A protein surface that sets hydrophobic side chains beside a strongly acidic loop poses a double problem. A binder has to cover the nonpolar part while offering partners to any charges and backbone groups that it takes away from water. The target here, an acyl carrier protein from Streptomyces, has such a surface, and the binder is an antibody Fv. All structures and binding effects described are computed, with none measured.

Target sequence: MTVSSEVPATGVRESVKEAVAQVLEREGVDPAVDLFDQGVTSLAFIRIVAQLNEKYGVKLDVTELEDASIDSLAALVDAETGGKDRLTQKGAR

Starting design: VH: QVQLVQSGAEVKKPGASVKVSCKASGYTFTSNPINWMRQAPGQGLEWMGWILPKFGLITYADKFQGRVTFTLDTSISTAYMELSRLRSDDTAVYYCARQKRGSHALDYWGQGTLVTVSS VL: DVVMTQSPLSLPVTLGQPASISCRSSQSYVNGKGNTFLHWYLQKPGQSPQLLIYLVSNRFSGVPDRFSGSGSGTDFTLKISRVEAEDVGVYYCMQVIWLVITFGQGTKLEIK

The two are predicted to dock like this:
């Protein structure tokens, strides 16, 4: 039995595919093609990002995306979870 | 070279709305967020929010939520900020600025638009 | 929410002398790539703000090497090794935490 603290990249891609399929209520989305070129609206895209933020406990920086493909979103999730976002808050929110 | 040119000064009465334009040139308009700030006379800078033209995504600062609206006309590379239900303490210079990719720094700023709210 | 505190708020300096401006954030943030989004701007009299330092310590294009930035966590410093007349204006630090921007109050630098 191997103990690992890392999350495999292939699992992230499948999670992104699932989030997309859930929000769009369909299958067959090409993971390499920009979601906006496959009929995804801005609202649907925001819902996909929100699901990924919740699942992974991150706040994805969508301003860094060159395109909005599943592959690009998965890469963004890997970057945000493979490194550490350090959030230190003093006093009341 | 990157340039942001804003609309001219405005004088408004309390309760009115104002719409400030910010025309971008010298880069691909959709590639960078546009941020809006204001500066009341003798005061510091205050962030109002940003819009990302590529995906039509918007974030408003909490203080302005419900009173500010960001819009775009991508055919003329122009961003707009509209502030409604104006009060005298909305008197300020309003700025747009481009957000640099990667660093998130505001690397190019418009010249500012003075909005004066008085009765 | 995030509060950025600059000190001093007023900084009279003799021409040719060093200057130092402190910026303290109520919240530390480093993203997954190791970036600290802390930037410095100068607003000269009658002008729009201009970028001086980005990501704590990097000088923006055209910024003289007498300007330097440093710091980590919640404490950051802008230094000018020898103040020149063209350095007069208001200096702002700015922090970005997941797409939300907060400015410090500003430090007015004057030649005395």
């Amino acid at each position: 039995m191997t103990v690992s603290s890392e999350v495999p990249a292939t699992g992230v891609r499948e999670s992104v595919k699932e989030a997309v399929a859930q929000v769009l209520e369909r299958e067959g989305v090409d993971p390499a093609v920009d979601l906006f070129d496959q009929g995804v609206t801005s609202l649907a895209f925001i819902r996909i990002v929100a699901q990924l933020n919740e699942k992974y406990g991150v706040k994805l920086d969508v301003t860094e995306l060159e395109d909005a493909s599943i592959d690009s979103l998965a890469a963004l999730v890997d970057a945000e979870t493979g490194g550490k976002d350090r959030l230190t808050q003093k006093g009341a929110r | 070279q990157v340039q942001l040119v804003q609309s001219g000064a405005e004088v408004k009465k309390p309760g009115a709305s104002v719409k400030v334009s910010c025309k971008a040139s010298g880069y691909t308009f959709t590639s960078n967020p546009i941020n809006w700030m204001r500066q009341a006379p003798g005061q510091g800078l205050e962030w109002m929010g940003w819009i990302l033209p590529k995906f039509g995504l918007i974030t408003y600062a909490d203080k302005f939520q419900g009173r500010v609206t960001f819009t775009l006309d991508t055919s003329i590379s122009t961003a707009y900020m509209e502030l409604s239900r104006l009060r005298s303490d909305d008197t300020a210079v309003y700025y747009c600025a481009r957000q640099k990719r990667g660093s998130h720094a505001l690397d190019y700023w418009g010249q500012g638009t003075l909005v004066t709210v008085s009765s | 929410d995030v509060v950025m505190t600059q000190s001093p708020l007023s900084l009279p300096v003799t021409l040719g002398q060093p200057a130092s401006i402190s910026c303290r954030s109520s919240q530390s943030y480093v993203n997954g790539k190791g970036n600290t989004f802390l930037h410095w701007y100068l607003q000269k009299p009658g002008q729009s703000p201009q970028l001086l330092i980005y990501l704590v310590s990097n000088r923006f294009s055209g910024v003289p090497d007498r300007f330097s930035g440093s710091g980590s966590g919640t404490d950051f410093t802008l230094k000018i090794s020898r103040v020149e007349a063209e350095d007069v204006g208001v200096y702002y630090c700015m922090q970005v935490i997941w797409l939300v921007i907060t400015f410090g109050q500003g430090t007015k630098l004057e030649i005395k």

Binder residues carry the prefix H: for the heavy chain or L: for the light chain, and target residues have no prefix. Numbering is sequential along each chain and follows no antibody scheme.

In the starting model, H:F55 and H:L57 cover nonpolar residues including F36, F45, I46 and L65. H:K54, H:R101, H:G102 and H:H104 make polar contacts along the stretch from D61 to E66, while H:P33 and H:W50 rest against T63. From the light chain, L:W98 meets K59 and L60. This design is the first running best.

## Trial 1: Proline at H:104

With H:H104P, the modelled interface deteriorates. The histidine, in CDR-H3, forms a hydrogen bond to D61, whereas proline has no donor and finds no lasting contact. The pose also shifts, parting H:L57 from V62 and ending the packing of H:R101 against E64. Either the missing bond or proline's constraint on the loop could be responsible. The histidine stays.

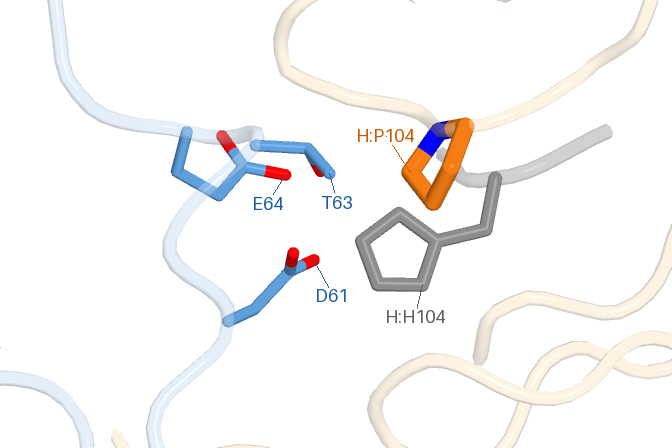
H:H104P beside D61, T63 and E64, with the old side chain in gray, the new one in orange and target residues in blue. Here and below, any dashes link polar atoms that lie close in one sampled model; some don't hold up in repeat predictions, and the text doesn't count them.

## Trial 2: Phenylalanine at H:101

H:R101F comes out behind in the prediction. This CDR-H3 arginine donates hydrogen bonds to the backbone of T63 and E64, lies against E64 and forms a salt bridge with E66. A phenyl ring can replace none of the polar interactions, which plausibly makes it a poor neighbour for this acidic stretch. The variant has no reliable pose and is dropped.

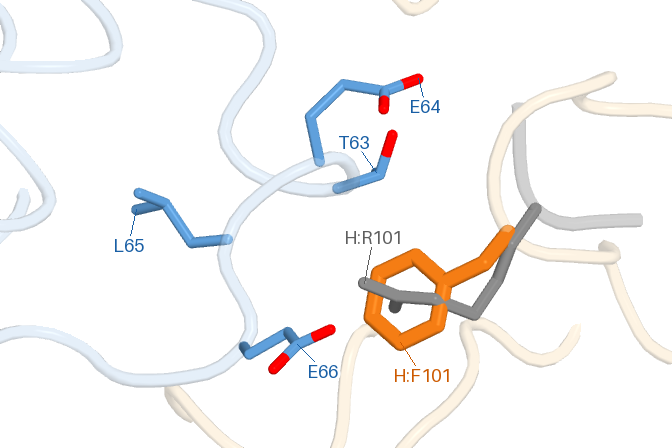
H:R101F with target residues T63, E64, L65 and E66.

## Trial 3: Tryptophan at H:101

H:R101W also gives a predicted loss, again without a dependable placement on the target. Tryptophan does have one donor, but it is fixed in a bulky ring and may be unable to reach the backbone that arginine contacts. Taken together, the two aromatic edits suggest that this position suits a flexible, polar side chain. The starting design remains the running best.

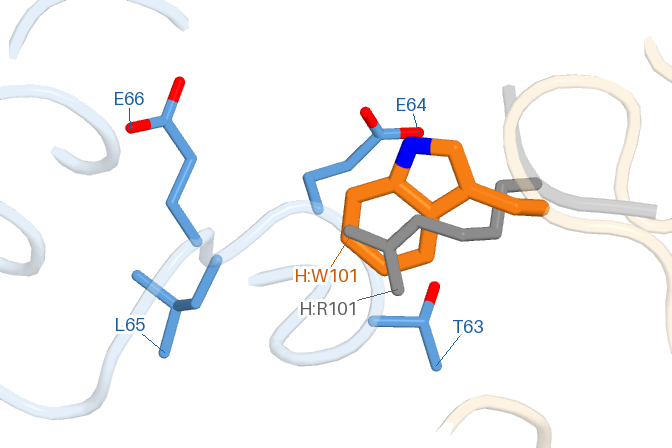
H:R101W beside the target segment from T63 to E66.

## Trial 4: Phenylalanine at H:54

After H:K54F, the modelled interface deteriorates sharply. The lysine, in CDR-H2, forms hydrogen bonds to the backbone of L65 and E66, where its ammonium group is a natural partner for carbonyl oxygens. Phenylalanine offers those oxygens no donor. This is a likely cause, although the variant's pose is too uncertain to show where the ring goes. The lysine is retained.

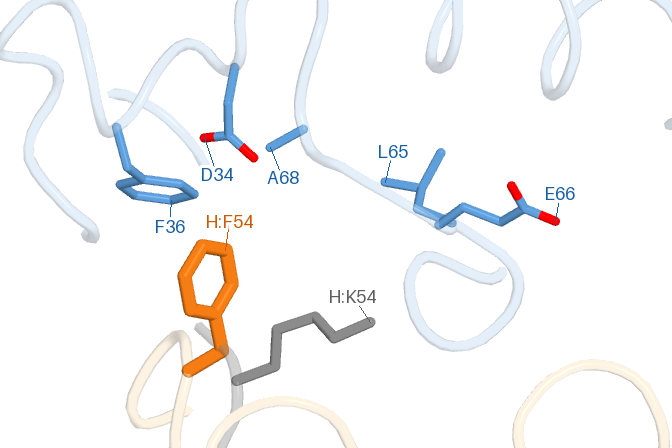
H:K54F with D34, F36, L65, E66 and A68 of the target.

## Trial 5: Edits in CDR-H3 and CDR-L1

The combination H:R101Q/L:G32E/L:K33R comes out ahead in the prediction and becomes the running best. Glutamine keeps the hydrogen bond to the T63 backbone but gives up arginine's contacts with E64 and E66. In CDR-L1, L:E32 rests against E80, which the glycine only grazed, and L:R33 brushes A79 and E80.

The pose shifts as well. H:G102 loses its backbone bond to E64, while L:I97 gains contact with K59 and L:W98 with A50 and N53. Better seating of CDR-L3 may outweigh the lost polar contacts, but this trial alone cannot assign the gain to any one edit.

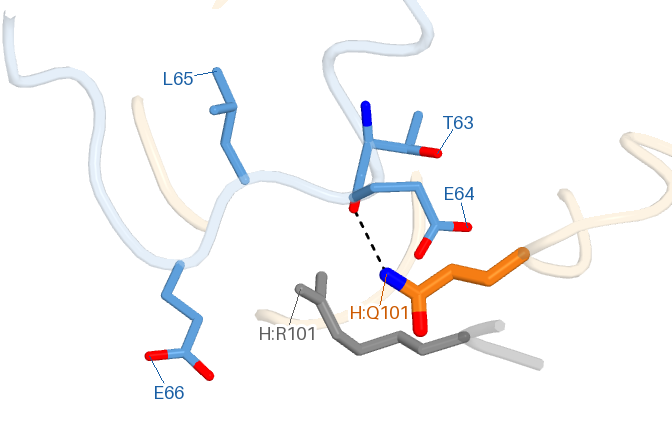
The H:R101Q edit with T63, E64, L65 and E66.

## Trial 6: Phenylalanine at L:29

L:Y29F brings a large predicted loss. The CDR-L1 tyrosine lies against K59, whereas phenylalanine keeps no steady hold on the target. The contacts of L:I97 with K59, L:W98 with A50 and H:F55 with E66 also disappear, although H:F55 gains a backbone hydrogen bond to S42. Only a hydroxyl has been removed, so that group may help position the ring and the neighbouring loop. The tyrosine stays.

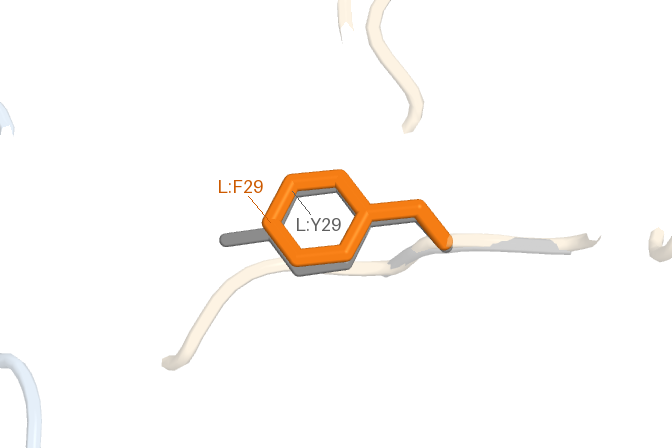
L:Y29F, with the old binder laid onto the new pose and no target residue near enough to draw.

## Trial 7: Arginine at H:101

With the reversion H:Q101R, the design falls behind the running best in the prediction. Arginine bonds to the backbone of T63 and E64 and forms salt bridges with E64 and E66, and H:K54 also pairs with E66. However, L:I97 leaves K59 and L:W98 leaves N53.

Because both CDR-L1 edits remain, this comparison isolates glutamine as the preferred residue in this background, and it is kept. Exposed salt bridges often repay little of their desolvation cost, and here they seem to come at the expense of light-chain packing.

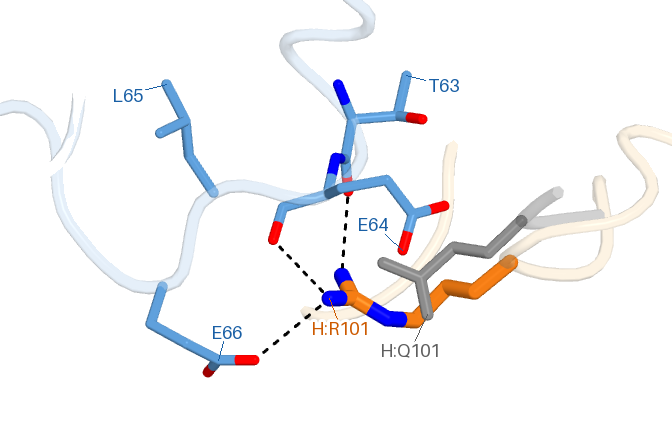
H:Q101R alongside T63, E64, L65 and E66.

## Trial 8: Arginine at H:54

H:K54R comes out far behind in the prediction. The charge is conserved, yet lysine's hydrogen bond to the L65 backbone gives way to a glancing contact with E66. Packing is lost between H:F55 and E66, H:L57 and S42, and L:Y29 and K59, while H:F55 gains a backbone bond to S42. Read with trial 4, this suggests that the site needs lysine's compact donor group, which a broad, flat guanidinium does not mimic. The edit is discarded.

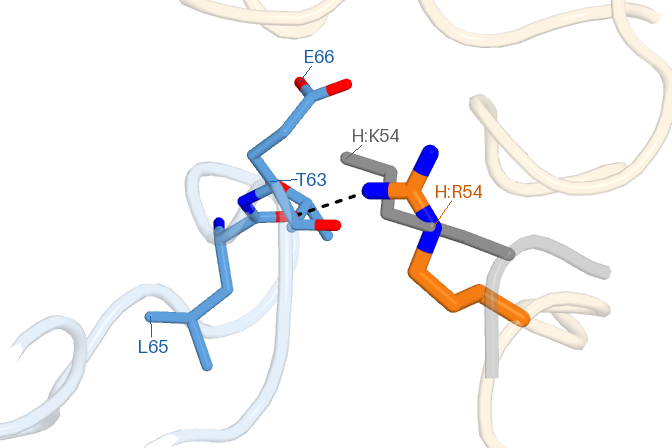
H:K54R with target residues T63, L65 and E66.

## Trial 9: Serine at L:99

For L:L99S, the predicted loss is large. The CDR-L3 leucine sits against I46 on a target helix, a simple match between two aliphatic side chains. Serine is shorter and polar, and would probably leave that surface uncovered. No trustworthy pose emerges to confirm this, and the leucine is kept.

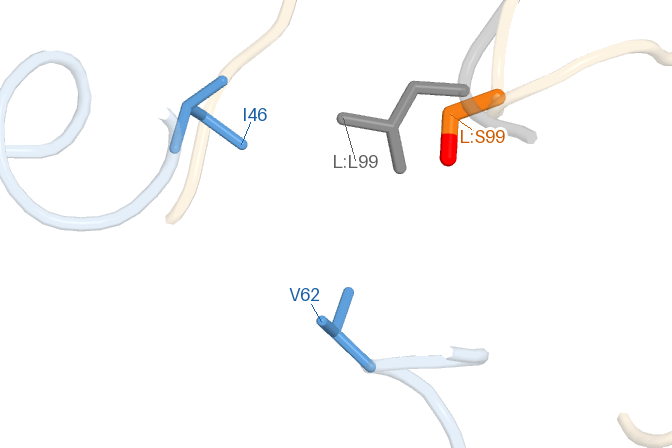
L:L99S near I46 and V62, with the variant laid onto the earlier design's pose.

## Trial 10: Two tyrosines and an asparagine

Under H:K54Y/H:H104Y/L:E32N, the modelled interface deteriorates greatly. The edits replace the residues that contact the L65 backbone, D61 and E80, respectively, and the variant cannot be placed with confidence. Earlier results make the loss of H:K54 a reasonable suspect, but the three effects cannot be separated. None of these edits is carried forward.

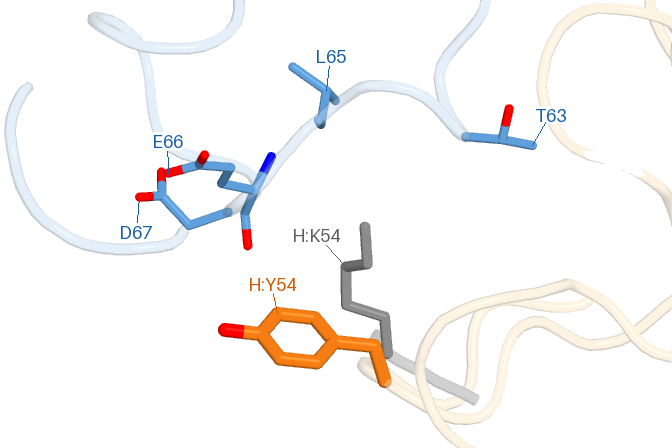
H:K54Y near T63, L65, E66 and D67, with the variant superimposed on the earlier design's pose.

## Trial 11: Asparagine at H:33

H:P33N puts the design far behind in the prediction. The proline ring in CDR-H1 fits against T63, which asparagine scarcely reaches. H:G102 regains its backbone bond to E64, but contacts lapse between H:F55 and E66, L:W98 and A50, and L:L99 and I46. Proline may supply both a small nonpolar surface and a rigidity that helps seat the other loops. It stays in the running best.

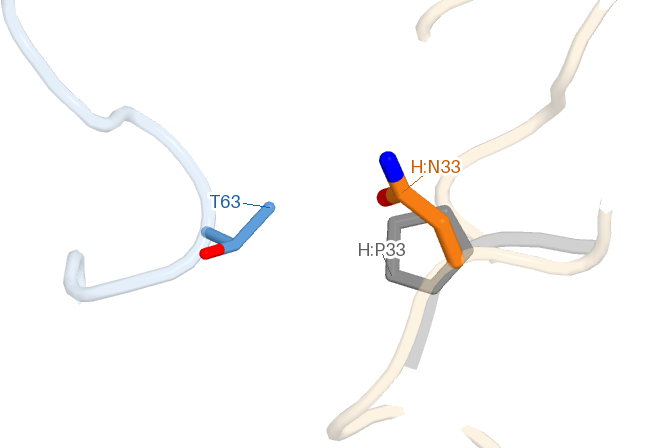
H:P33N next to target residue T63.

## Trial 12: Threonine at H:58

With H:I58T, the modelled interface improves. This CDR-H2 position already forms a hydrogen bond to S42 through its backbone. Threonine preserves that bond and isoleucine's branched shape, and its hydroxyl adds a side-chain bond to the same serine, a plausible source of the gain. Nearby, H:K54 acquires a bond to the T63 backbone and takes over from H:F55 in packing against E66. The edit joins the running best.

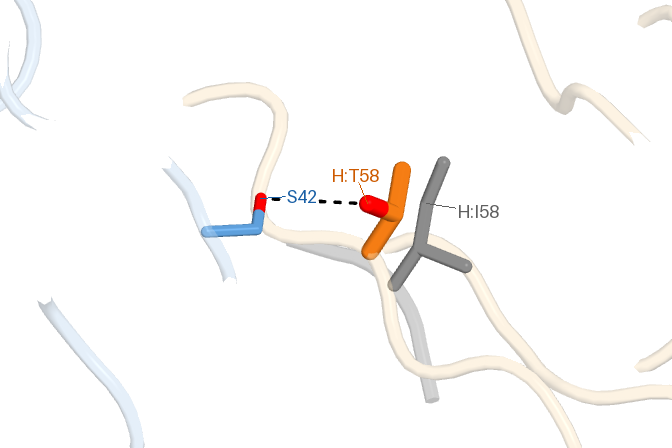
H:I58T next to target residue S42.

## Trial 13: Serine, methionine and tryptophan

H:P33S/H:K54M/L:L99W produces a large predicted loss and leaves the pose unresolved. Serine removes the ring that meets T63, methionine lacks lysine's donor for the T63 and L65 backbone, and tryptophan puts a much bulkier group where leucine meets I46. Each position has already proved sensitive to a different substitution, so any or all of them could contribute. The running best is unchanged.

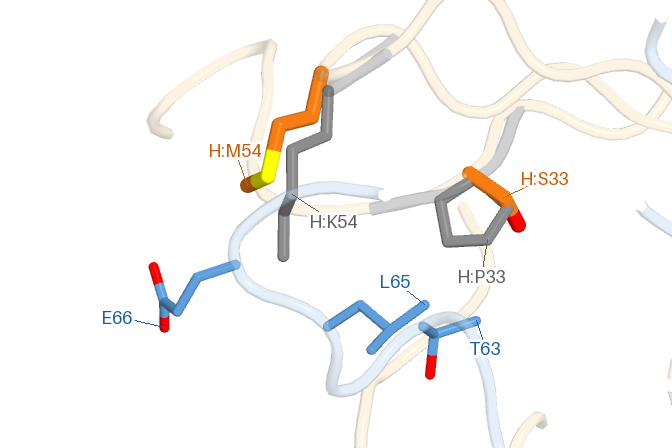
H:K54M and H:P33S with T63, L65 and E66, the variant laid onto the earlier design's pose.

## Trial 14: Aspartate at L:97

L:I97D yields a predicted gain. The CDR-L3 isoleucine merely leans on K59, whereas aspartate forms a salt bridge with it. This lysine is a positive charge in an otherwise largely acidic stretch, and a carboxylate complements it. Unlike the salt bridges of trial 7, this one costs no contacts elsewhere, which may explain the different result. The edit is carried forward.

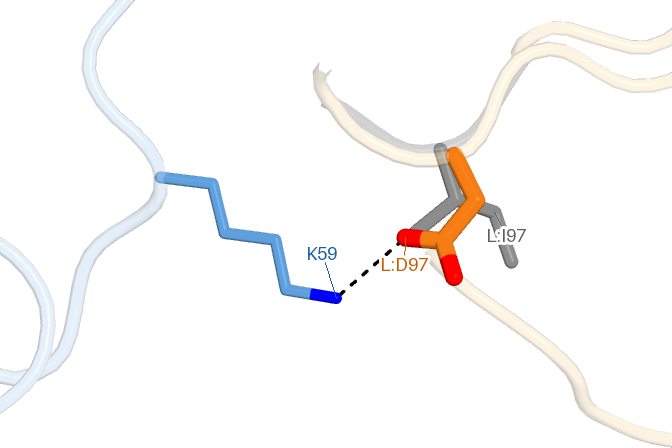
L:I97D with target residue K59.

## Trial 15: Valine at L:98

With L:W98V, the design comes out far behind in the prediction. The CDR-L3 tryptophan spans I46, V49, A50, N53 and K59 and donates a hydrogen bond to the L60 backbone. Valine touches K59, L60 and D61, but it neither reaches the helix nor makes that bond, and H:K54 also loses its packing against E66. The indole's value probably lies in combining a broad surface with a donor. The tryptophan is retained.

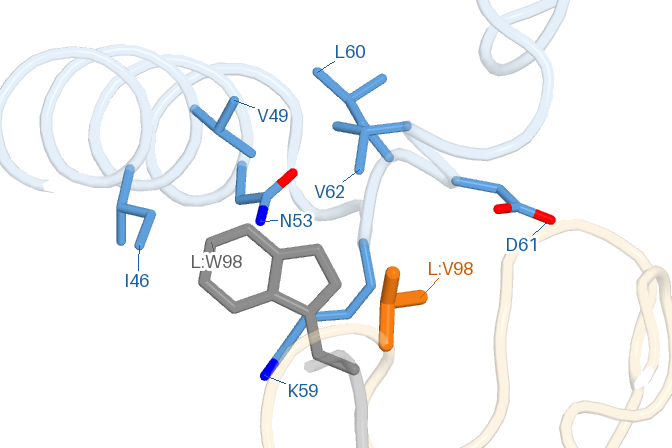
L:W98V with I46, V49, N53, K59, L60, D61 and V62.

## The resulting design

The overall best is the design from trial 14, which carries H:I58T/H:R101Q/L:G32E/L:K33R/L:I97D. It comes out far ahead of the start in the prediction, and its interface is modelled with confidence. In this complex L:R33 forms a salt bridge with E64, although no trial tests that residue alone.

Final design: VH: QVQLVQSGAEVKKPGASVKVSCKASGYTFTSNPINWMRQAPGQGLEWMGWILPKFGLTTYADKFQGRVTFTLDTSISTAYMELSRLRSDDTAVYYCARQKQGSHALDYWGQGTLVTVSS VL: DVVMTQSPLSLPVTLGQPASISCRSSQSYVNERGNTFLHWYLQKPGQSPQLLIYLVSNRFSGVPDRFSGSGSGTDFTLKISRVEAEDVGVYYCMQVDWLVITFGQGTKLEIK

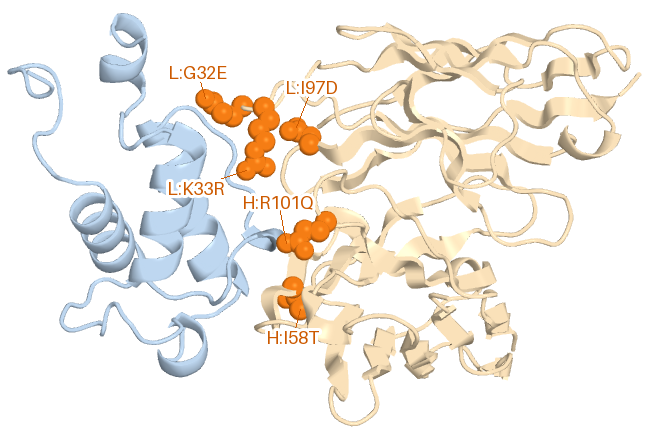
The whole final complex, with the target in pale blue, the binder in pale orange and the side chains that differ from the start as orange spheres.

## What this target asks of a binder

The predictions favor nonpolar cover for the surface around I46, with a broad aromatic donor at L:98 and an aliphatic side chain at L:99. H:F55 and H:L57 extend this cover over F36 and F45, though neither is varied here. Around K59, the preferred partners are a tyrosine at L:29 and a carboxylate at L:97.

Along the acidic stretch, the predictions favor well-placed hydrogen bonds: lysine at H:54 and glutamine at H:101 for the target backbone, and histidine at H:104 for D61. Proline at H:33 supplies the fit against T63, and threonine at H:58 offers S42 a hydroxyl.

The changes to avoid are aromatic rings at H:54 or H:101, proline at H:104, smaller side chains at L:98 or L:99, and removal of the H:P33 ring or the L:Y29 hydroxyl. The target's acidity is also a poor reason to choose arginine, which is predicted to do worse than lysine at H:54 and glutamine at H:101. New polar contacts appear to help most when the surrounding packing survives.